Researcher: The target is the predicted N-acetyltransferase YhbS from Halobacteriales.

Target sequence: MTVRPATPDEHLSVMRIVNAAMLETDASEVKERIEEETVLVAEEENRILGTAVLDPRDSGTHIDAIAVLRARRGQGIGRELVETARERLGRLTAEFDPKVRPFYESLGFDIESVEDREERLLGTLEREH

Starting antibody Fv, with heavy (HC) and light (LC) chains each numbered sequentially: VH: EVQLQQSGPVLVKPGASVKISCKASGYEFGLMQIHWVRQSNGKSLEWIGRIVDAWDSISYKHNFKDKASLTVDKSSSTAYMELHSLTSEDSAVYYCARQKLDYWGQGTTLTVSS VL: QAVVTQESALTTSPGETVTLTCRSSTGAVTRDNLANWVQEKPDHLFTGLIAGNINRFPGVPARFSGSLIGDKAALTITGAQTEDEAIYFCALYRFRYAVFGGGTKLTVL

Folding the sequences together gives this model.
């Protein structure tokens, strides 16, 4: 399994995974981010198994979306996406619903409540070392 | 604040090579592209290429493929462009710009004169 | 190979609405092209205005808007101000390659 930036010809494959995960993501926005190399894919045997849509920010990289093929969930693909992003990009952030907290906790994110928003959590994962 | 600080002006003879630096500060260097652009006295901008540090990914405009070499020093958050086999036609102001062209360096004037 | 064409010069007055355009020699500018708009003020001061055809950068005045109109990318200044006198470049970015237009000199009298 290899984690790498998506290429422009992979736009439809990325959108299939994102749409199947019921994520709210505009197709032309994803095309733009693929062009900018801010979309990661996890690939095995020329098949895309998962994707992470990233937003570079001045203080680090935010994970806007992360999705894995339903049939391949629970096999460490999401972990590989995040760990590769951390290794290459350093500090990561994510905002998410409490129901996905265990995923981010297992990766070592420091998690806190978003002020006055009970349904949202903010996770931070510092640069390795 | 985000800054791109370029190396100073350069005067060289035809046939020489030059290396222009672009030091980034105020943001996390690595995921964001650094673009290189030149402006000739006719006010036109020419895109030369771009580099993404995180993935060692480089693209060049076709006519600059053998003229320019883009590199990055990750430890100093500095992008470099080396220009080869310079001629008077390469005299211009050279800029680095961040992804989406939001922040630009101050420019580096290159004069190639015999 | 692509040539990106902009108006060479436009003149407007304070308070007027002006639209600058950006076209490609290879066909219509669509949502698959990423038009970026950049302002050059005196002494080579370059500032990004718009990315991805429509997305205004933080701090850019709301009078600047980006759009696709017909076959072209467009930058519209609604209620131009004297400080908007500058040169405006578009760049079309696709397949990790960019091409700049020739720039439009906007005069505000």
């Amino acid at each position: 399994m290899t984690v790498r930036p998506a290429t422009p010809d992979e736009h439809l494959s990325v959108m299939r995974i994102v749409n199947a995960a019921m994520l709210e993501t505009d197709a032309s926005e994803v095309k733009e981010r693929i062009e900018e190399e801010t979309v990661l894919v996890a690939e095995e045997e020329n098949r895309i198994l998962g994707t992470a849509v990233l937003d570079p920010r001045d203080s680090g990289t935010h994970i806007d979306a992360i999705a894995v093929l339903r049939a391949r969930r629970g096999q460490g693909i999401g972990r590989e996406l995040v760990e590769t992003a951390r290794e290459r990009l350093g500090r990561l952030t994510a905002e998410f619903d409490p129901k996905v907290r265990p995923f981010y906790e297992s990766l070592g994110f420091d998690i806190e409540s978003v002020e006055d928003r009970e349904e949202r959590l903010l996770g931070t994962l510092e640069r390795e070392h | 604040e985000v800054q791109l600080q370029q190396s100073g002006p350069v005067l060289v003879k035809p046939g020489a090579s030059v290396k222009i630096s672009c030091k980034a500060s105020g943001y996390e260097f690595g995921l964001m592209q650094i673009h290189w652009v030149r402006q000739s006295n006719g006010k036109s901008l020419e895109w030369i290429g771009r580099i993404v540090d995180a993935w060692d990914s480089i693209s060049y405009k076709h006519n600059f493929k053998d003229k320019a070499s883009l590199t990055v020093d990750k430890s100093s958050s500095t992008a470099y462009m080396e220009l080869h086999s310079l001629t008077s036609e390469d005299s211009a102001v050279y800029y680095c710009a961040r992804q989406k062209l939001d922040y630009w360096g101050q420019g580096t004037t290159l004069t190639v004169s015999s | 190979q692509a040539v990106v064409t902009q108006e060479s010069a436009l003149t407007t007055s304070p308070g007027e609405t002006v639209t600058l355009t950006c076209r490609s020699s290879t066909g219509a500018v669509t949502r698959d092209n990423l038009a970026n708009w950049v302002q050059e003020k005196p002494d080579h001061l370059f500032t990004g205005l718009i990315a991805g055809n429509i997305n205004r950068f933080p701090g850019v005045p709301a009078r600047f808007s980006g759009s696709l109109i017909g076959d072209k990318a467009a930058l519209t200044i609604t209620g131009a101000q004297t400080e908007d006198e500058a040169i405006y470049f578009c760049a079309l970015y696709r397949f990790r390659y960019a091409v700049f237009g020739g720039g439009t000199k906007l005069t505000v009298l």

Modeller: Every structure and outcome here is computed, and none rests on a binding measurement.

Researcher: What does R to S at LC position 31 do?

Modeller: Predicted binding stays about the same, so the parent, the best design so far, is kept. In CDR-L1, the arginine makes a salt bridge with target D26 and both hydrogen-bonds to and packs against target S28. Serine only grazes S28, which suggests those contacts contribute little.

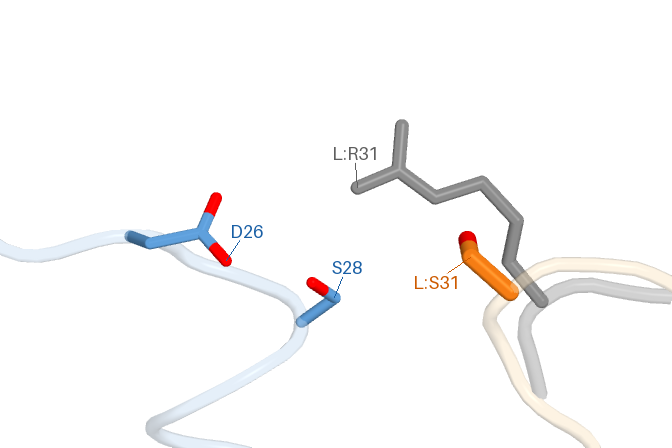
R to S at LC position 31 beside target D26 and S28, with the old side chain gray, the new one orange and target residues blue. Each close-up shows one of several predicted models, with close polar atoms joined by dashes; the text follows the consensus of the predictions, so the two can differ.

Researcher: And R to S at HC position 50?

Modeller: That design is expected to be a much weaker binder, and the swap is dropped. This CDR-H2 arginine pairs with target E37, whereas the short, neutral serine has no lasting contact. HC K100 also loses its salt bridge to target E32, and LC R96 its hydrogen bonds to target I34 and E35. A little new packing elsewhere does not compensate, so the charge pair probably anchors its surroundings.

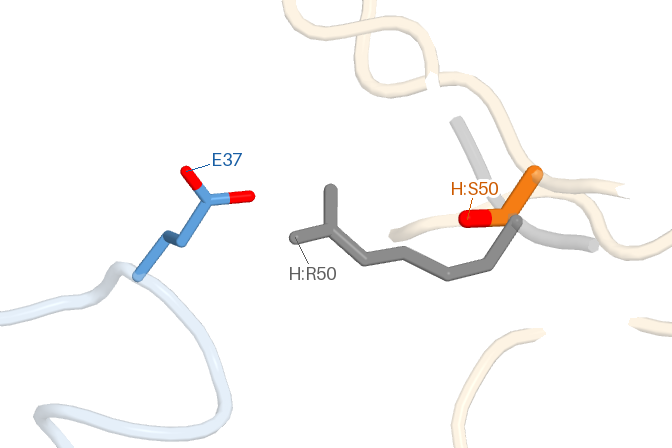
R to S at HC position 50, with target E37.

Researcher: How does R to Y at HC position 98 fare?

Modeller: A far weaker binder is expected, so the arginine stays. From CDR-H3 it forms a salt bridge with target D58, while tyrosine, large but uncharged, finds no stable partner. HC Y27, E28 and M32 also lose contacts with target D58, R127 and P56, respectively. The bridge may help hold CDR-H1 against the target.

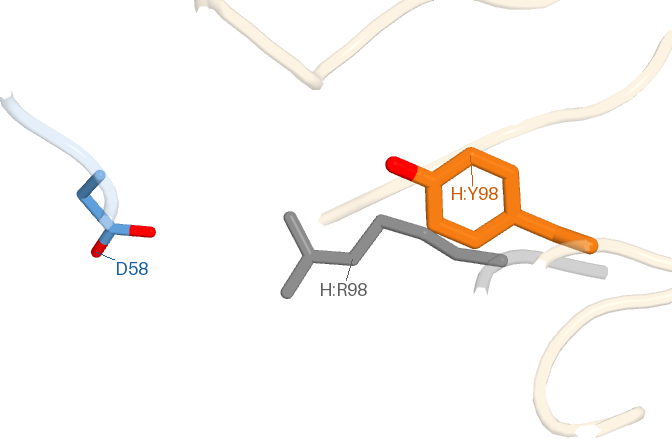
R to Y at HC position 98, with target D58.

Researcher: What about M to F at HC position 32 together with L to F at LC position 34?

Modeller: The pair is expected to give a stronger binder and becomes the parent. In CDR-H1, HC F32 lies against target P56 and R57, as methionine does. In CDR-L1, LC F34 keeps leucine's packing on target E32 and E35 and adds K31. Flat rings may cover proline and the carbon stretches of charged side chains well, but neither swap can be credited alone.

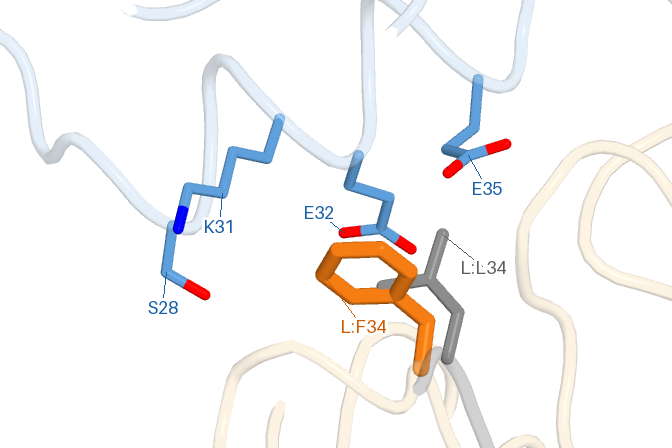
L to F at LC position 34, with target S28, K31, E32 and E35.

Researcher: What happens with Q to Y at HC position 99?

Modeller: It is expected to bind about as well as the parent, which stands. The CDR-H3 glutamine rests on target E36, and tyrosine rests on target P56 instead. The backbone of LC G52 gains a hydrogen bond to target E32. It looks like an even exchange.

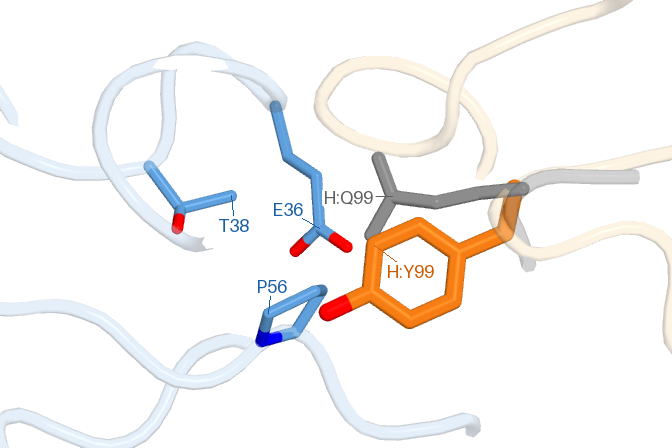
Q to Y at HC position 99, with target E36, T38 and P56.

Researcher: And V to L at HC position 52?

Modeller: This one is expected to be a stronger binder, and it is carried forward. Valine in CDR-H2 hardly reaches target E37, while leucine, one carbon longer, packs against it. HC W55 adds contacts with target T84 and L89, and HC D56 forms a salt bridge with target R88, though HC Y27 and E28 let go of target D58 and S59. Filling the space beside E37 plausibly seats CDR-H2 better.

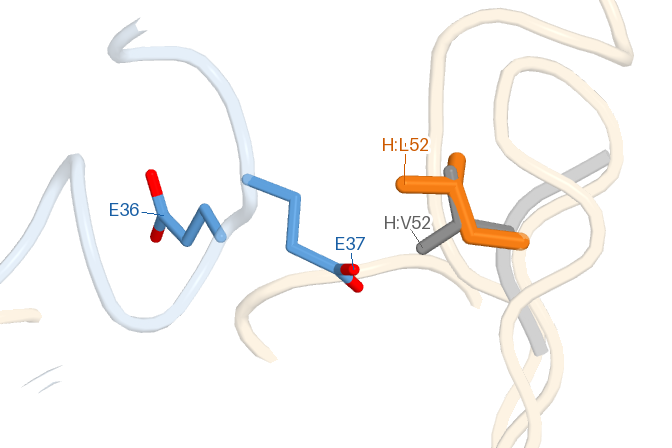
V to L at HC position 52, with target E36 and E37.

Researcher: What does R to T at LC position 31 give?

Modeller: Predicted binding is essentially unchanged, and the parent stays. Here the arginine only packs on target S28, and threonine just brushes target K31. Gains and losses elsewhere seem to cancel.

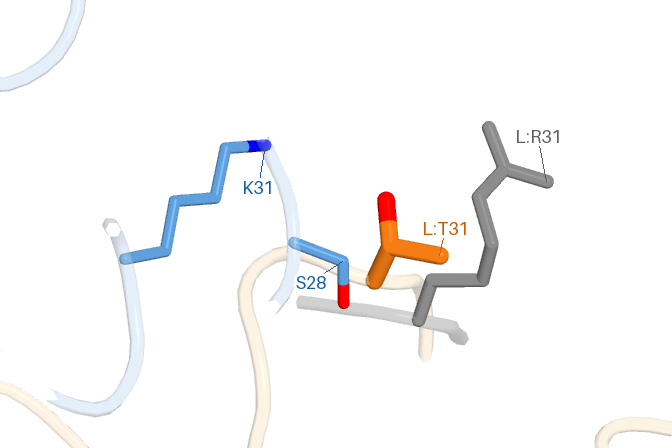
R to T at LC position 31, with target S28 and K31.

Researcher: How about W to F at HC position 55?

Modeller: It is expected to be a weaker binder, so tryptophan is retained. Its double ring reaches from CDR-H2 across target P5, L40, T84, R88 and L89. Phenylalanine keeps all of these except T84, and probably fills this largely nonpolar patch less completely.

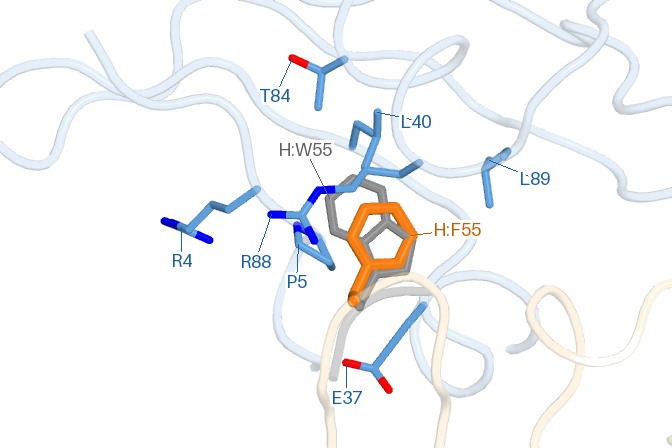
W to F at HC position 55, with target R4, P5, E37, L40, T84, R88 and L89.

Researcher: And G to F at LC position 52 with F to L at LC position 95?

Modeller: Together they are expected to make a weaker binder, and neither is kept. In CDR-L2, phenylalanine packs on target E32 and E36, where glycine scarcely meets E32. In CDR-L3, leucine preserves the packing on target P8 and the backbone hydrogen bond to target E35. LC Y93 stops packing on E35, while HC Q33 gains a hydrogen bond to target E37. These contacts do not clearly explain the decline or single out either swap.

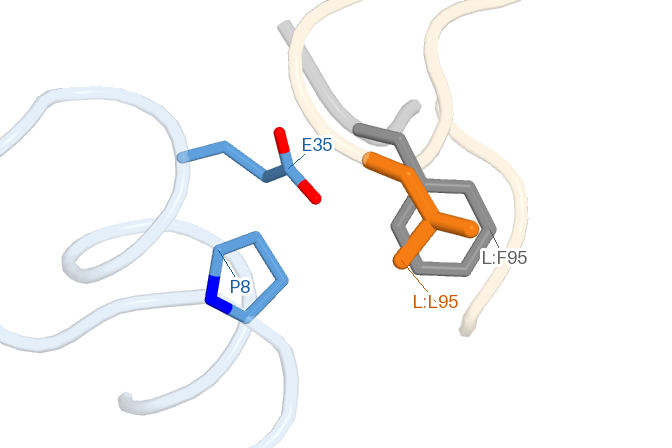
F to L at LC position 95, with target P8 and E35.

Researcher: What does R to S at LC position 31 do in the current parent?

Modeller: Again, binding is expected to be much the same, and the parent is kept. Arginine's packing on target S28 gives way to a hydrogen bond from the serine's backbone, and HC K100 regains its bridge to target E32. This side chain seems to matter little.

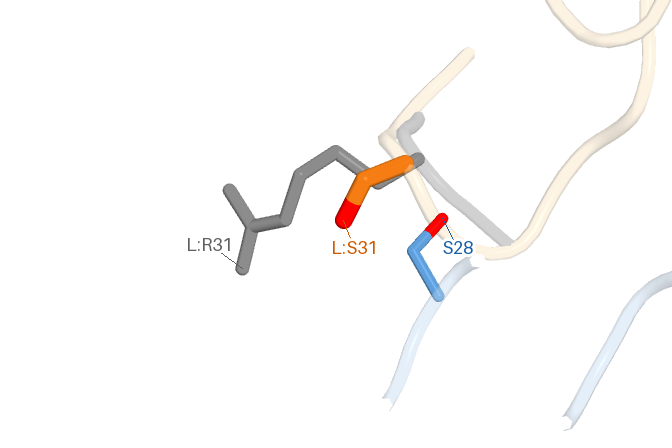
R to S at LC position 31, with target S28.

Researcher: What about L to Y at HC position 31 with R to A at LC position 94?

Modeller: The expectation is a weaker binder, so both are dropped. The CDR-H1 leucine packs on target P56 and L89. Tyrosine leaves P56, lies on target L89 and G90, and hydrogen-bonds to target R127. LC position 94, in CDR-L3, only skims target E35 with either residue. CDR-H1 recovers contacts with target D58 and S59, but HC Q33, HC W55 and LC R96 each lose one. The bulkier ring may shift the fit, though the alanine could equally be responsible.

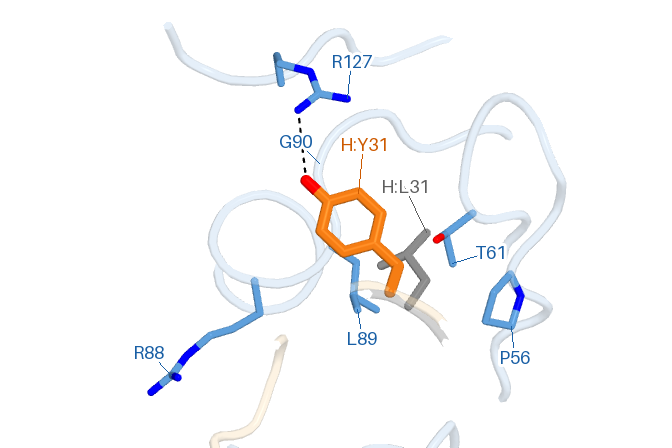
L to Y at HC position 31, with target P56, T61, R88, L89, G90 and R127.

Researcher: And L to A at HC position 31 alone?

Modeller: A stronger binder is expected, and this becomes the parent. Alanine gives up target P56 but still touches L89. HC Y27, F32 and A54 gain packing on target D58, R57 and R88, respectively, although some contacts go, including the bridge from HC D56 to R88. A small side chain may let its neighbours settle closer.

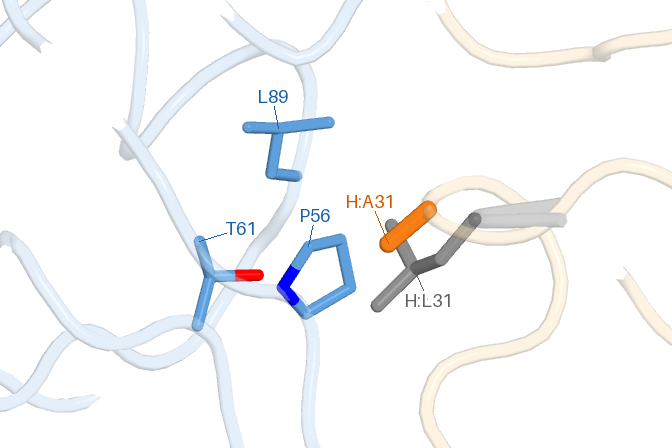
L to A at HC position 31, with target P56, T61 and L89.

Researcher: How does R to K at LC position 96 fare?

Modeller: No real change in binding is expected, so the arginine remains. From CDR-L3 it packs on target E37 and forms a salt bridge with it, whereas lysine only grazes target E35 and E37. That bridge seems dispensable, perhaps because the positive charge remains and HC R50 also pairs with E37.

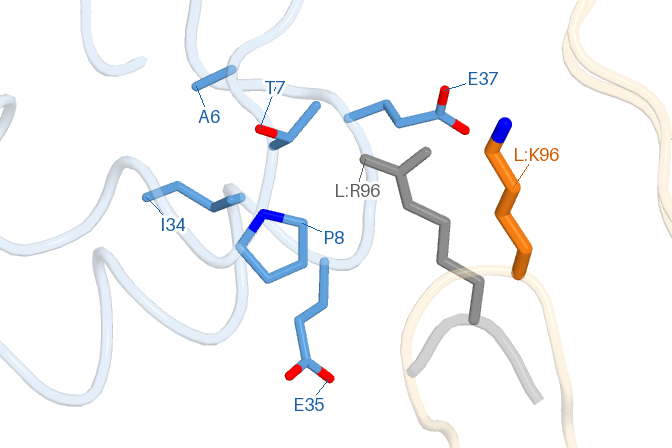
R to K at LC position 96, with target A6, T7, P8, I34, E35 and E37.

Researcher: And W to Y at HC position 55?

Modeller: It is expected to be a much weaker binder, and the parent stands. Tryptophan covers target P5, L40, T84 and R88, but the tyrosine variant cannot be placed on the target reliably, so its contacts are unknown. As with phenylalanine, a single ring may be too small, and the hydroxyl may suit the patch poorly.

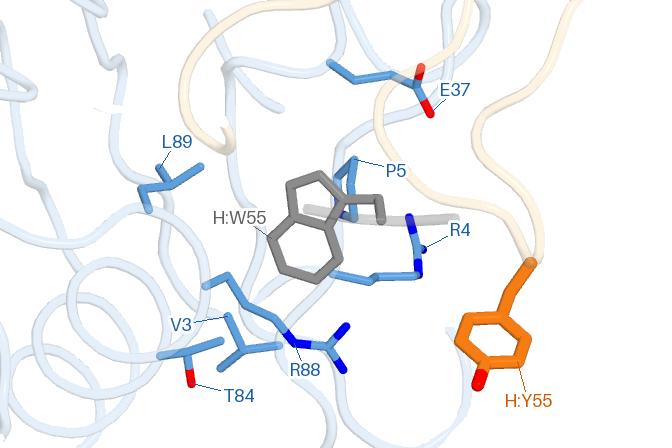
W to Y at HC position 55, with the variant laid onto the parent's pose beside target V3, R4, P5, E37, T84, R88 and L89.

Researcher: Which design is best overall?

Modeller: The one carrying HC A31, HC F32, HC L52 and LC F34. It is expected to be a far stronger binder than the start, and its interface is modelled with confidence.

Its sequence: VH: EVQLQQSGPVLVKPGASVKISCKASGYEFGAFQIHWVRQSNGKSLEWIGRILDAWDSISYKHNFKDKASLTVDKSSSTAYMELHSLTSEDSAVYYCARQKLDYWGQGTTLTVSS VL: QAVVTQESALTTSPGETVTLTCRSSTGAVTRDNFANWVQEKPDHLFTGLIAGNINRFPGVPARFSGSLIGDKAALTITGAQTEDEAIYFCALYRFRYAVFGGGTKLTVL

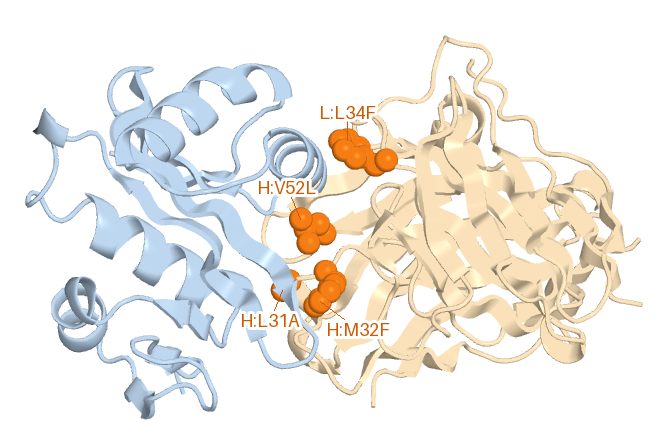
The whole final complex, with the target pale blue, the binder pale orange and side chains that differ from the start as orange spheres.

Researcher: So what does this target want from a binder?

Modeller: The predictions favor arginines at HC positions 50 and 98, facing target E37 and D58, and tryptophan at HC position 55, over target P5, L40, T84 and R88. Around those anchors they favor leucine at HC position 52, a small alanine at HC position 31 and, as a pair, phenylalanines at HC position 32 and LC position 34. LC positions 31 and 96 and HC position 99 tolerate the swaps tried. They argue against replacing either anchoring arginine with a neutral residue or shrinking the tryptophan to one ring, and against assuming that an added contact means a better fit.